# Nanobody edits against a Dehalococcoidia NUDIX protein

The target was a NUDIX domain-containing protein from a Dehalococcoidia bacterium.

Target sequence: MLPVLRLAPRGVEAGAGGDPGDADGMTDPEGLAREGEAYEFRDERSQDWLLSWHSPELPPPEGTRHGSDGICFTPDGSVVLVTQQGTAWEYPGGRPEGDEEWRATLVREVLEEACAVVRSATLLGYSRSVCLKGEEAGLVLVRALWCADVGLKPWRPQHETTGRMVVHPEEVLGRVRNTCEPIDRRAFHEALVARGLA

Starting nanobody (VHH), numbered sequentially along the chain: EVQLVESGGGLVQPGGSLRLSCVGSGRTSDILLTGWYRQAPGQEPEFLARILNTGNTKYADSVKGRFTISRDLAKSTVYLQMDYLKPEDTAVYYCNAVTAYSTEFAWGQGTQVTVSS

A model of the two together, with the target as the first chain:
């Protein structure tokens, strides 16, 4: 199991980045992560992570290439979510296999986890995660985030995912598991921009 | 490449105060987080406080209410104000930084704080 797989496999607390120390007034008023700013997240293993968002127009930030995740739209404009245990819903994605490039990882993982075929994909950016405290302290991981057009195949459950659903874009942020709220909101906002919806 | 230099340590009586400075040079605009740690001889390093580039702060329980982290962005400096110092606060104090462009943490050389009558 990847130590920081998806960063939000289950049970993510609302406001996980907030601290009563009164410094949160420095975040974007709309709650979107800004490039160059850092946000803290504590995972379910009590590890502390520092997350940042990076523009797709520059090379990937330094760190271990950790995989790709897809905000996948069906032809009717719905977004595909998957779950491993029925209680937390996520974007399909995962770690690279072999020497896969970022997009190849997306295509394979979307097929495997969501039974969906990527027809086209646009890179939205990268999330970079630095483990500050915990068993994995010092690890620096980079994930690519994509907006993808997909076609659904019949649902045939695989080893890890046990469910698939499609939701209207307006429902996505209320349904998808939150990890680090400013980062999660930025990624979805960029997907809407790529679709001409924001 | 970011370099960090601590200063402001010294000898102080119990109940006194000190203000430590962590001055950064080099690519300081890429710093995401600056933290303060301390280490007494024969002990493991102890986290004290950190400030994110958004201004968000956090403190270890052992110093909450006595220590305050702050910054002056124009001077590329992060401060640790230490009040109501106790002999148990005697240690070498270090700052560190996490940057957007490196997988390694930057560390200062340390500054000695001694609390004794």
């Amino acid at each position: 199991m990847l130590p920081v797989l998806r960063l939000a496999p289950r049970g993510v607390e609302a406001g996980a980045g907030g601290d009563p120390g009164d410094a949160d007034g420095m975040t974007d008023p709309e709650g979107l992560a800004r490039e160059g700013e850092a946000y803290e997240f504590r995972d379910e293993r009590s590890q502390d992570w520092l997350l940042s968002w990076h523009s797709p127009e520059l090379p990937p930030p330094e760190g271990t290439r950790h995989g790709s995740d897809g905000i996948c739209f069906t032809p009717d404009g719905s977004v595909v979510l998957v779950t491993q245990q029925g209680t937390a819903w996520e974007y399909p994605g995962g770690r690279p296999e072999g020497d896969e490039e970022w997009r190849a990882t997306l295509v394979r993982e979307v097929l495997e986890e969501a039974c969906a075929v990527v027809r086209s994909a646009t890179l939205l950016g990268y999330s970079r995660s630095v483990c500050l405290k915990g068993e994995e302290a010092g690890l620096v991981l980079v994930r690519a985030l994509w907006c993808a057009d997909v076609g659904l195949k019949p649902w045939r459950p695989q080893h890890e995912t046990t469910g698939r659903m499609v939701v209207h874009p307006e429902e996505v942020l209320g349904r998808v598991r939150n990890t680090c709220e400013p980062i999660d909101r930025r990624a979805f906002h960029e997907a809407l921009v790529a679709r001409g919806l924001a | 490449e970011v370099q960090l230099v601590e200063s402001g340590g010294g000898l102080v009586q119990p109940g006194g105060s000190l203000r430590l400075s962590c001055v950064g040079s080099g690519r300081t605009s890429d710093i995401l987080l600056t933290g303060w740690y301390r280490q007494a001889p024969g002990q493991e390093p102890e986290f004290l406080a950190r400030i994110l580039n958004t201004g968000n702060t956090k403190y270890a329980d052992s110093v909450k209410g006595r220590f305050t982290i702050s910054r002056d962005l124009a001077k590329s400096t992060v401060y640790l104000q230490m009040d109501y110092l106790k002999p148990e606060d005697t240690a070498v104090y270090y700052c560190n930084a996490v940057t957007a462009y490196s997988t390694e943490f930057a560390w200062g050389q340390g500054t000695q704080v001694t609390v004794s009558s």

Every structure here was predicted, and every binding outcome was computed from those models rather than measured.

## The CDR2 loop

The first mutant carried G55V, at a CDR2 glycine that only grazed target M26. Computed binding went down, and the starting design stayed the parent. The mutant could not be placed reliably on the target, so it offered no new contacts to inspect. The loop may have needed the small size or backbone freedom of glycine.

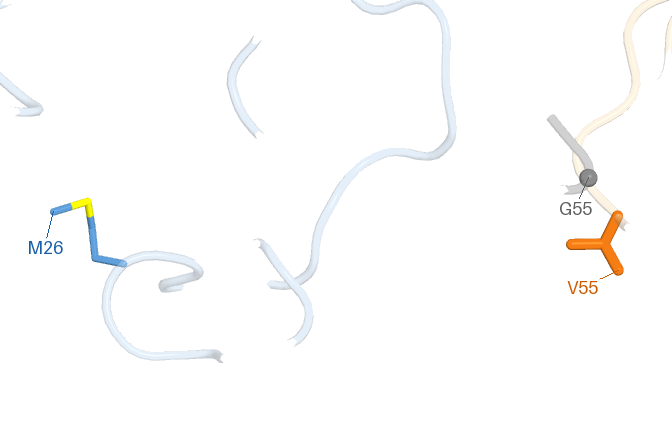
G55V beside target M26, with the old side chain in gray, the new one in orange and target residues in blue. Only one of the repeated predictions is pictured each time, with dashes for its possible hydrogen bonds; some don't hold up in repeat predictions, and the text doesn't count them.

N53A removed a CDR2 amide from a residue that hydrogen-bonded to the backbone of target G36 and A38 and rested against E37. The mutant ranked lower than the parent. Its position on the target was uncertain, but a methyl side chain cannot form hydrogen bonds, so the hold on this target loop probably suffered.

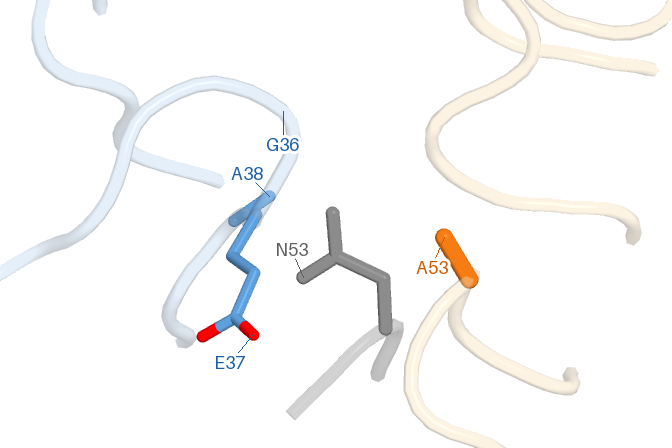
N53A next to target G36, E37 and A38.

## The CDRs along the target's strands and loops

In CDR3, F105M replaced a ring that lay against V130 on a target strand. The edit was predicted to be harmless but brought no gain, and it was not kept. M105 only brushed target L132. Elsewhere, binder T54 gained contact with target M26, and binder N56 lost its hydrogen bond to target D24. An aromatic ring seemed dispensable here.

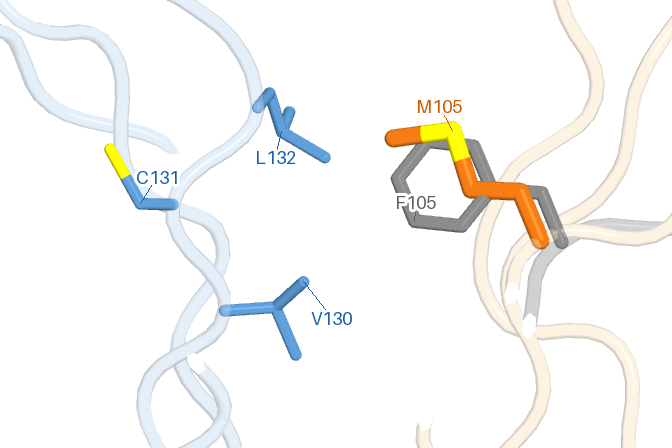
F105M with target V130, C131 and L132.

R50K+N53D+A100G changed two loops at once. In the parent, R50 formed a salt bridge with target E40, N53 bonded to the backbone of target G36 and A38, and A100 lightly touched target R128. Computed binding went down sharply, and no dependable pose emerged. Lysine kept the charge with less reach, while aspartate lacked asparagine's hydrogen-bond donor. Either could have mattered, as could a more flexible CDR3.

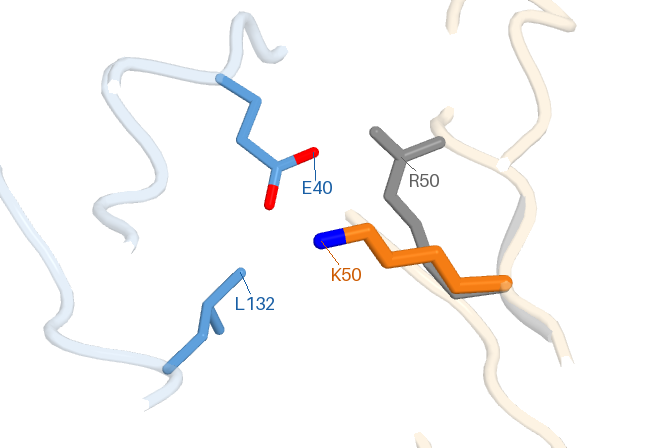
R50K with target E40 and L132, the mutant overlaid on the parent's pose.

A100E put an acid in place of the CDR3 alanine at the edge of target R128. This edit was predicted to be harmful. Glutamate beside arginine might have suggested a salt bridge, but the model settled on no clear arrangement, and the parent's contacts did not explain the loss.

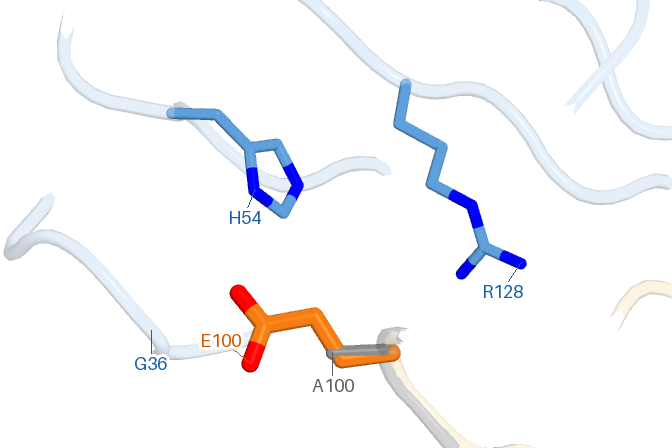
A100E among target G36, H54 and R128.

T103V altered a CDR3 threonine that sat against target E62 and V140. The modelled interface deteriorated, leaving no trustworthy pose. Valine has nearly the shape of threonine, with a methyl in place of the hydroxyl, so some polarity may have been useful next to the target's glutamate.

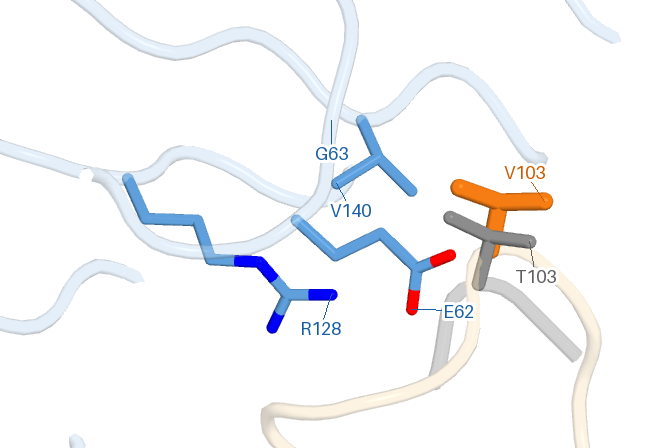
T103V with target E62, G63, R128 and V140.

G55Y placed an aromatic ring at the CDR2 glycine that skimmed target M26. It ranked lower than the parent and could not be positioned with confidence. Two quite different side chains had now fared alike here, which supported the idea that the site had little room or needed a backbone shape suited to glycine.

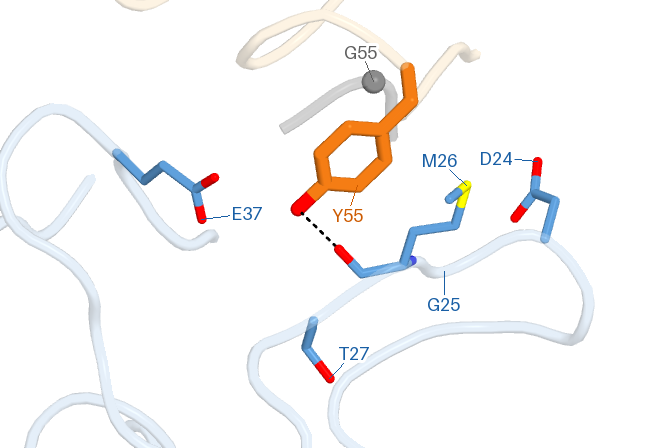
G55Y near target D24, G25, M26, T27 and E37.

L33W+R50Y+S102G involved all three CDRs. Binder L33 had nestled against target L50 and L132, R50 had paired with target E40, and S102 had made a backbone hydrogen bond with target R128. Computed binding went down, and the binding mode was unresolved. Crowding by tryptophan and loss of the positive charge were both plausible causes, but no edit was tested alone.

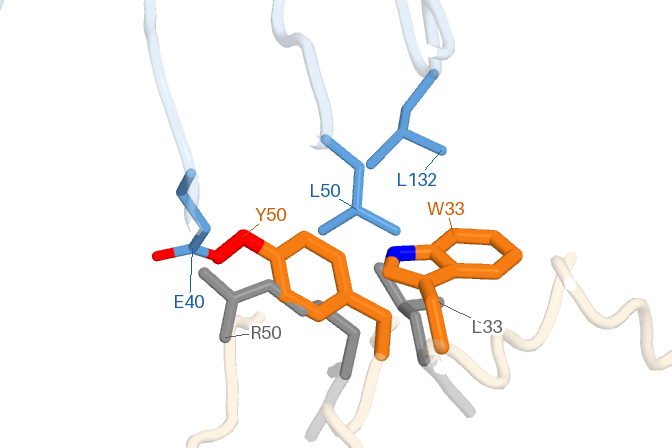
L33W and R50Y facing target E40, L50 and L132.

The next mutant was L52P+V98L+A100V. Binder L52 had made only glancing contact with target A38, Y39, E40 and L50, V98 had leaned on target L50 and V130, and A100 had just reached target R128. The modelled interface improved, and this mutant became the parent.

P52 now sat against target A38, L98 against V130 and V100 against H54. Binder R50 added a salt bridge to target D48 and close contact with E40 and L132. In exchange, binder L32 and F105 eased off target L50 and V130 respectively, and binder N56 lost its bond to target D24. Proline may have stiffened CDR2 while the larger CDR3 side chains filled space, though the credit belonged to the set.

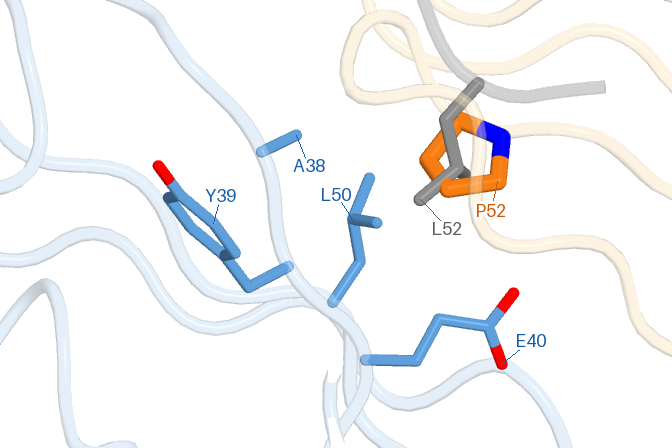
L52P with target A38, Y39, E40 and L50.

On this new parent, N53T changed the asparagine that bonded to the backbone of target G36 and A38 and touched E37. Computed binding went down steeply, with no credible pose. Taken with N53A, this suggested that polarity alone was not enough, and that the target loop called for the length and geometry of asparagine's amide.

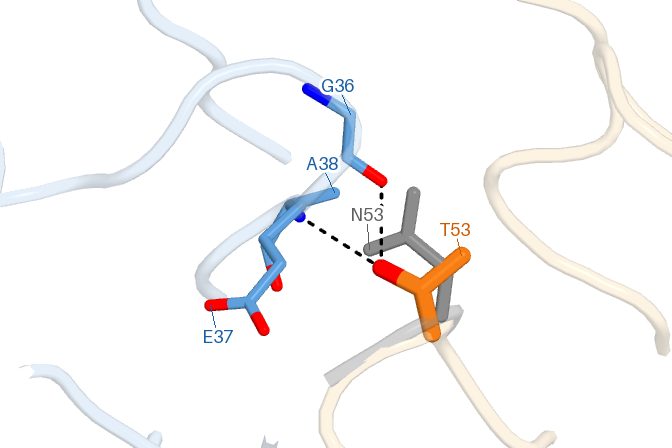
N53T beside target G36, E37 and A38.

## The far end of CDR2 and the CDR3 contacts

N56K+K58R+F105G combined two CDR2 edits with one in CDR3. N56 had no stable partner, K58 formed a salt bridge with target D48 while lying near the positive R42, and F105 grazed target L132. The mutant ranked lower.

The nanobody shifted on the target. K56 met target D24, and R58 bridged to target E40 and D48, still near R42. G105 made no lasting contact, and binder L98 came away from target V130. The lost hydrophobic contact may have outweighed the added charge pairing, but the shift could not be traced to one edit.

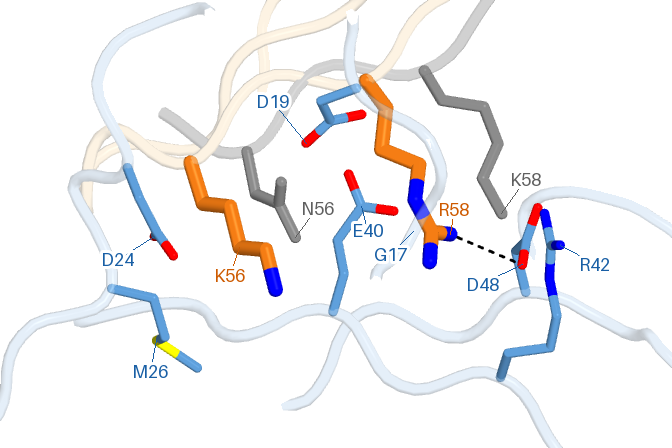
K58R and N56K with target G17, D19, D24, M26, E40, R42 and D48.

Y101I+T103L+F105S lay wholly within CDR3. T103 had rested on target E62 and V140, while Y101 and F105 had only brushed target E62 and L132 respectively. The combination was predicted to be very harmful, and it gave no reliable complex. Like T103V, it removed the hydroxyl at 103, although losing both aromatic side chains might also have reshaped the loop.

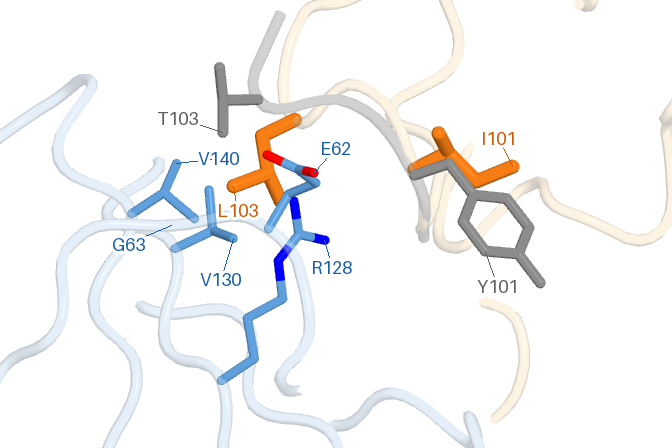
T103L and Y101I, superposed on the parent's pose, with target E62, G63, R128, V130 and V140.

L98I exchanged the CDR3 leucine lying on target V130 for its isomer. Computed binding went up, and the edit was carried forward. I98 touched the same target valine, so the contacts did not explain the gain. Branching closer to the backbone may have given a snugger fit or a steadier base for the loop.

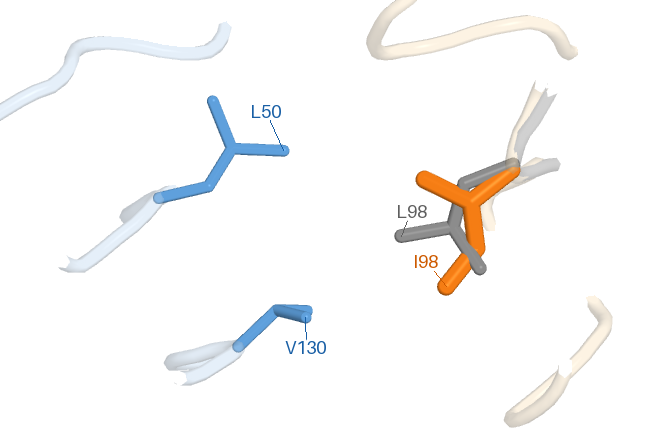
L98I against target L50 and V130.

## CDR1, CDR2 and their target partners

L32Q introduced an amide at a CDR1 leucine that sat loosely among target G36, A38, L50, S52 and R128. The modelled interface improved greatly, and the mutant took over as parent. Q32 hydrogen-bonded to the backbone of target G36 and to S52 and R128, and it lay against A38. Binder K58 also gained a salt bridge to target E40. Leucine had apparently occupied a largely polar site without engaging it, whereas glutamine, which both donates and accepts hydrogen bonds, could link the target's loop and strands.

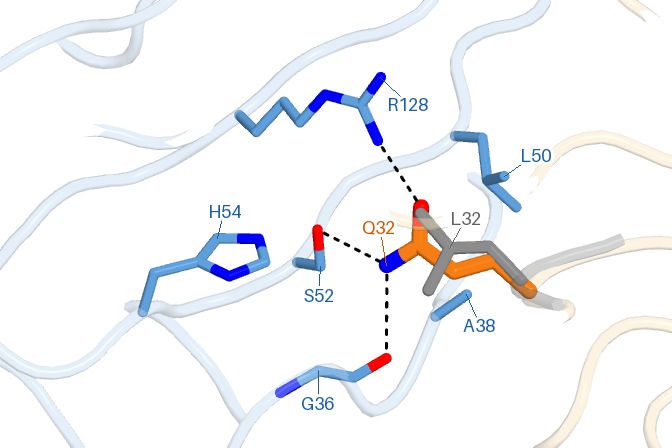
L32Q surrounded by target G36, A38, L50, S52, H54 and R128.

K58E reversed the charge of the CDR2 lysine that paired with target E40 and D48, close to R42. The mutant ranked far lower than the parent. The nanobody moved, and E58 found no steady partner. Repulsion from the target's acids probably outweighed any attraction to its R42.

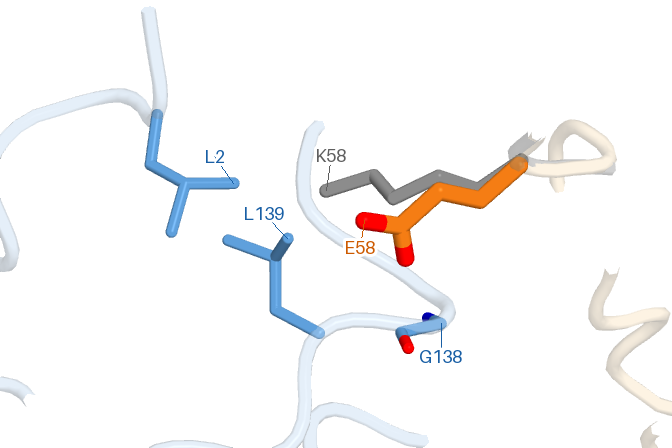
K58E with target L2, G138 and L139, the parent overlaid on the mutant's pose.

Q32V+I98W+T103I edited the glutamine bonded to target G36, S52 and R128, the isoleucine on target V130, and the threonine against target E62 and V140. Computed binding went down by a wide margin, and the placement became uncertain. Valine could not reproduce the amide's hydrogen bonds, tryptophan may have been too bulky, and position 103 again lost its hydroxyl. The share of each was unknown.

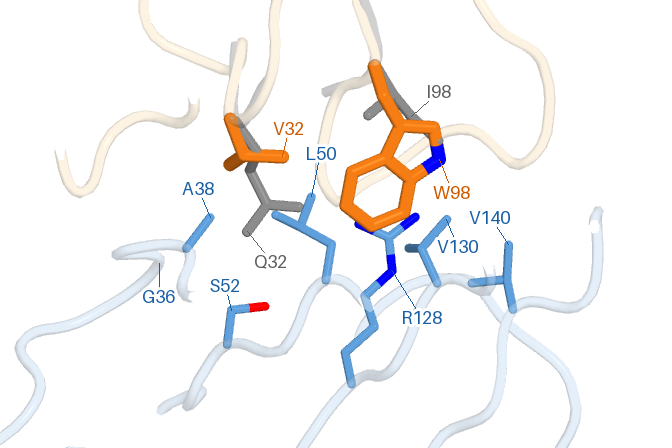
Q32V and I98W, laid onto the parent's pose, with target G36, A38, L50, S52, R128, V130 and V140.

T54L replaced a CDR2 threonine that fitted against target E37, A38 and Y39 and hydrogen-bonded to the A38 backbone. The modelled interface deteriorated severely. L54 kept only the contact with target E37, which binder N53 in turn lost. A small hydroxyl-bearing side chain probably let CDR2 lie close along the target loop in a way that leucine could not.

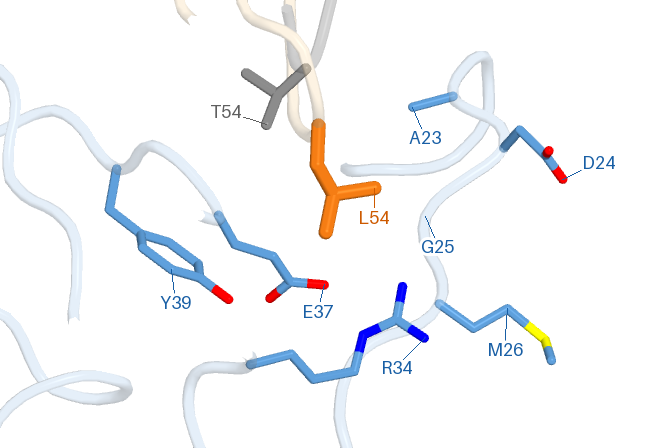
T54L with target A23, D24, G25, M26, R34, E37 and Y39.

L33Y+R50N+S102R revisited an earlier trio of positions. In the parent, L33 contacted target L50 and L132, R50 bridged to target E40 and D48 while lying along L132, and S102 made a backbone hydrogen bond with target R128. These edits were predicted to be strongly harmful, and no convincing pose remained. Both mutants of this trio put an aromatic ring at 33 and removed the charge at 50, making those changes likely suspects, though a role for 102 could not be excluded.

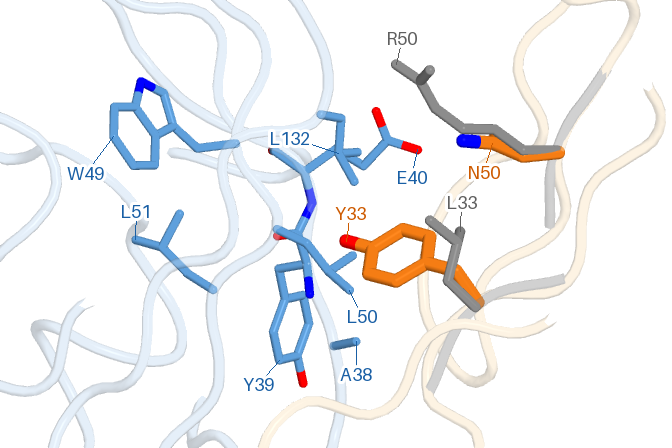
L33Y and R50N, overlaid on the parent's pose, with target A38, Y39, E40, W49, L50, L51 and L132.

## The whole interface

The best design overall carried L32Q+L52P+V98I+A100V, with position 98 reached by way of leucine. It ranked far higher than the starting nanobody, and its interface was predicted with confidence.

Final sequence: EVQLVESGGGLVQPGGSLRLSCVGSGRTSDIQLTGWYRQAPGQEPEFLARIPNTGNTKYADSVKGRFTISRDLAKSTVYLQMDYLKPEDTAVYYCNAITVYSTEFAWGQGTQVTVSS

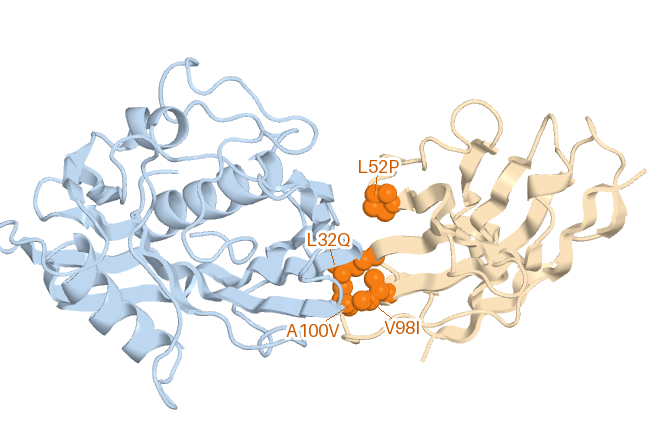
The final complex, with the target in pale blue, the binder in pale orange and side chains that differ from the start as orange spheres.

The predictions favored well-fitted polar side chains along the target's G36 to A38 loop. Binder N53 and T54 bonded to its backbone, and binder Q32, the most helpful single edit, linked it to target S52 and R128. They also favored positive charge opposite target E40 and D48, supplied by binder R50 and K58.

Moderately sized nonpolar side chains suited the neighbouring surface: binder L33 on target L50 and L132, and I98 on target V130. Binder P52 on target A38 and V100 on target H54 were supported only as part of a combined mutant. In CDR3, T99 and S102 held target R128 through backbone hydrogen bonds, and threonine was preferred at 103, against target E62 and V140. Position 105 tolerated methionine.

The predictions argued against valine or tyrosine in place of binder G55, glutamate at 58 or 100, replacement of N53, and purely hydrophobic side chains at 54 or 103. Aromatic rings at 33 or 98 and loss of R50 also looked unfavorable, although those changes appeared only alongside other edits.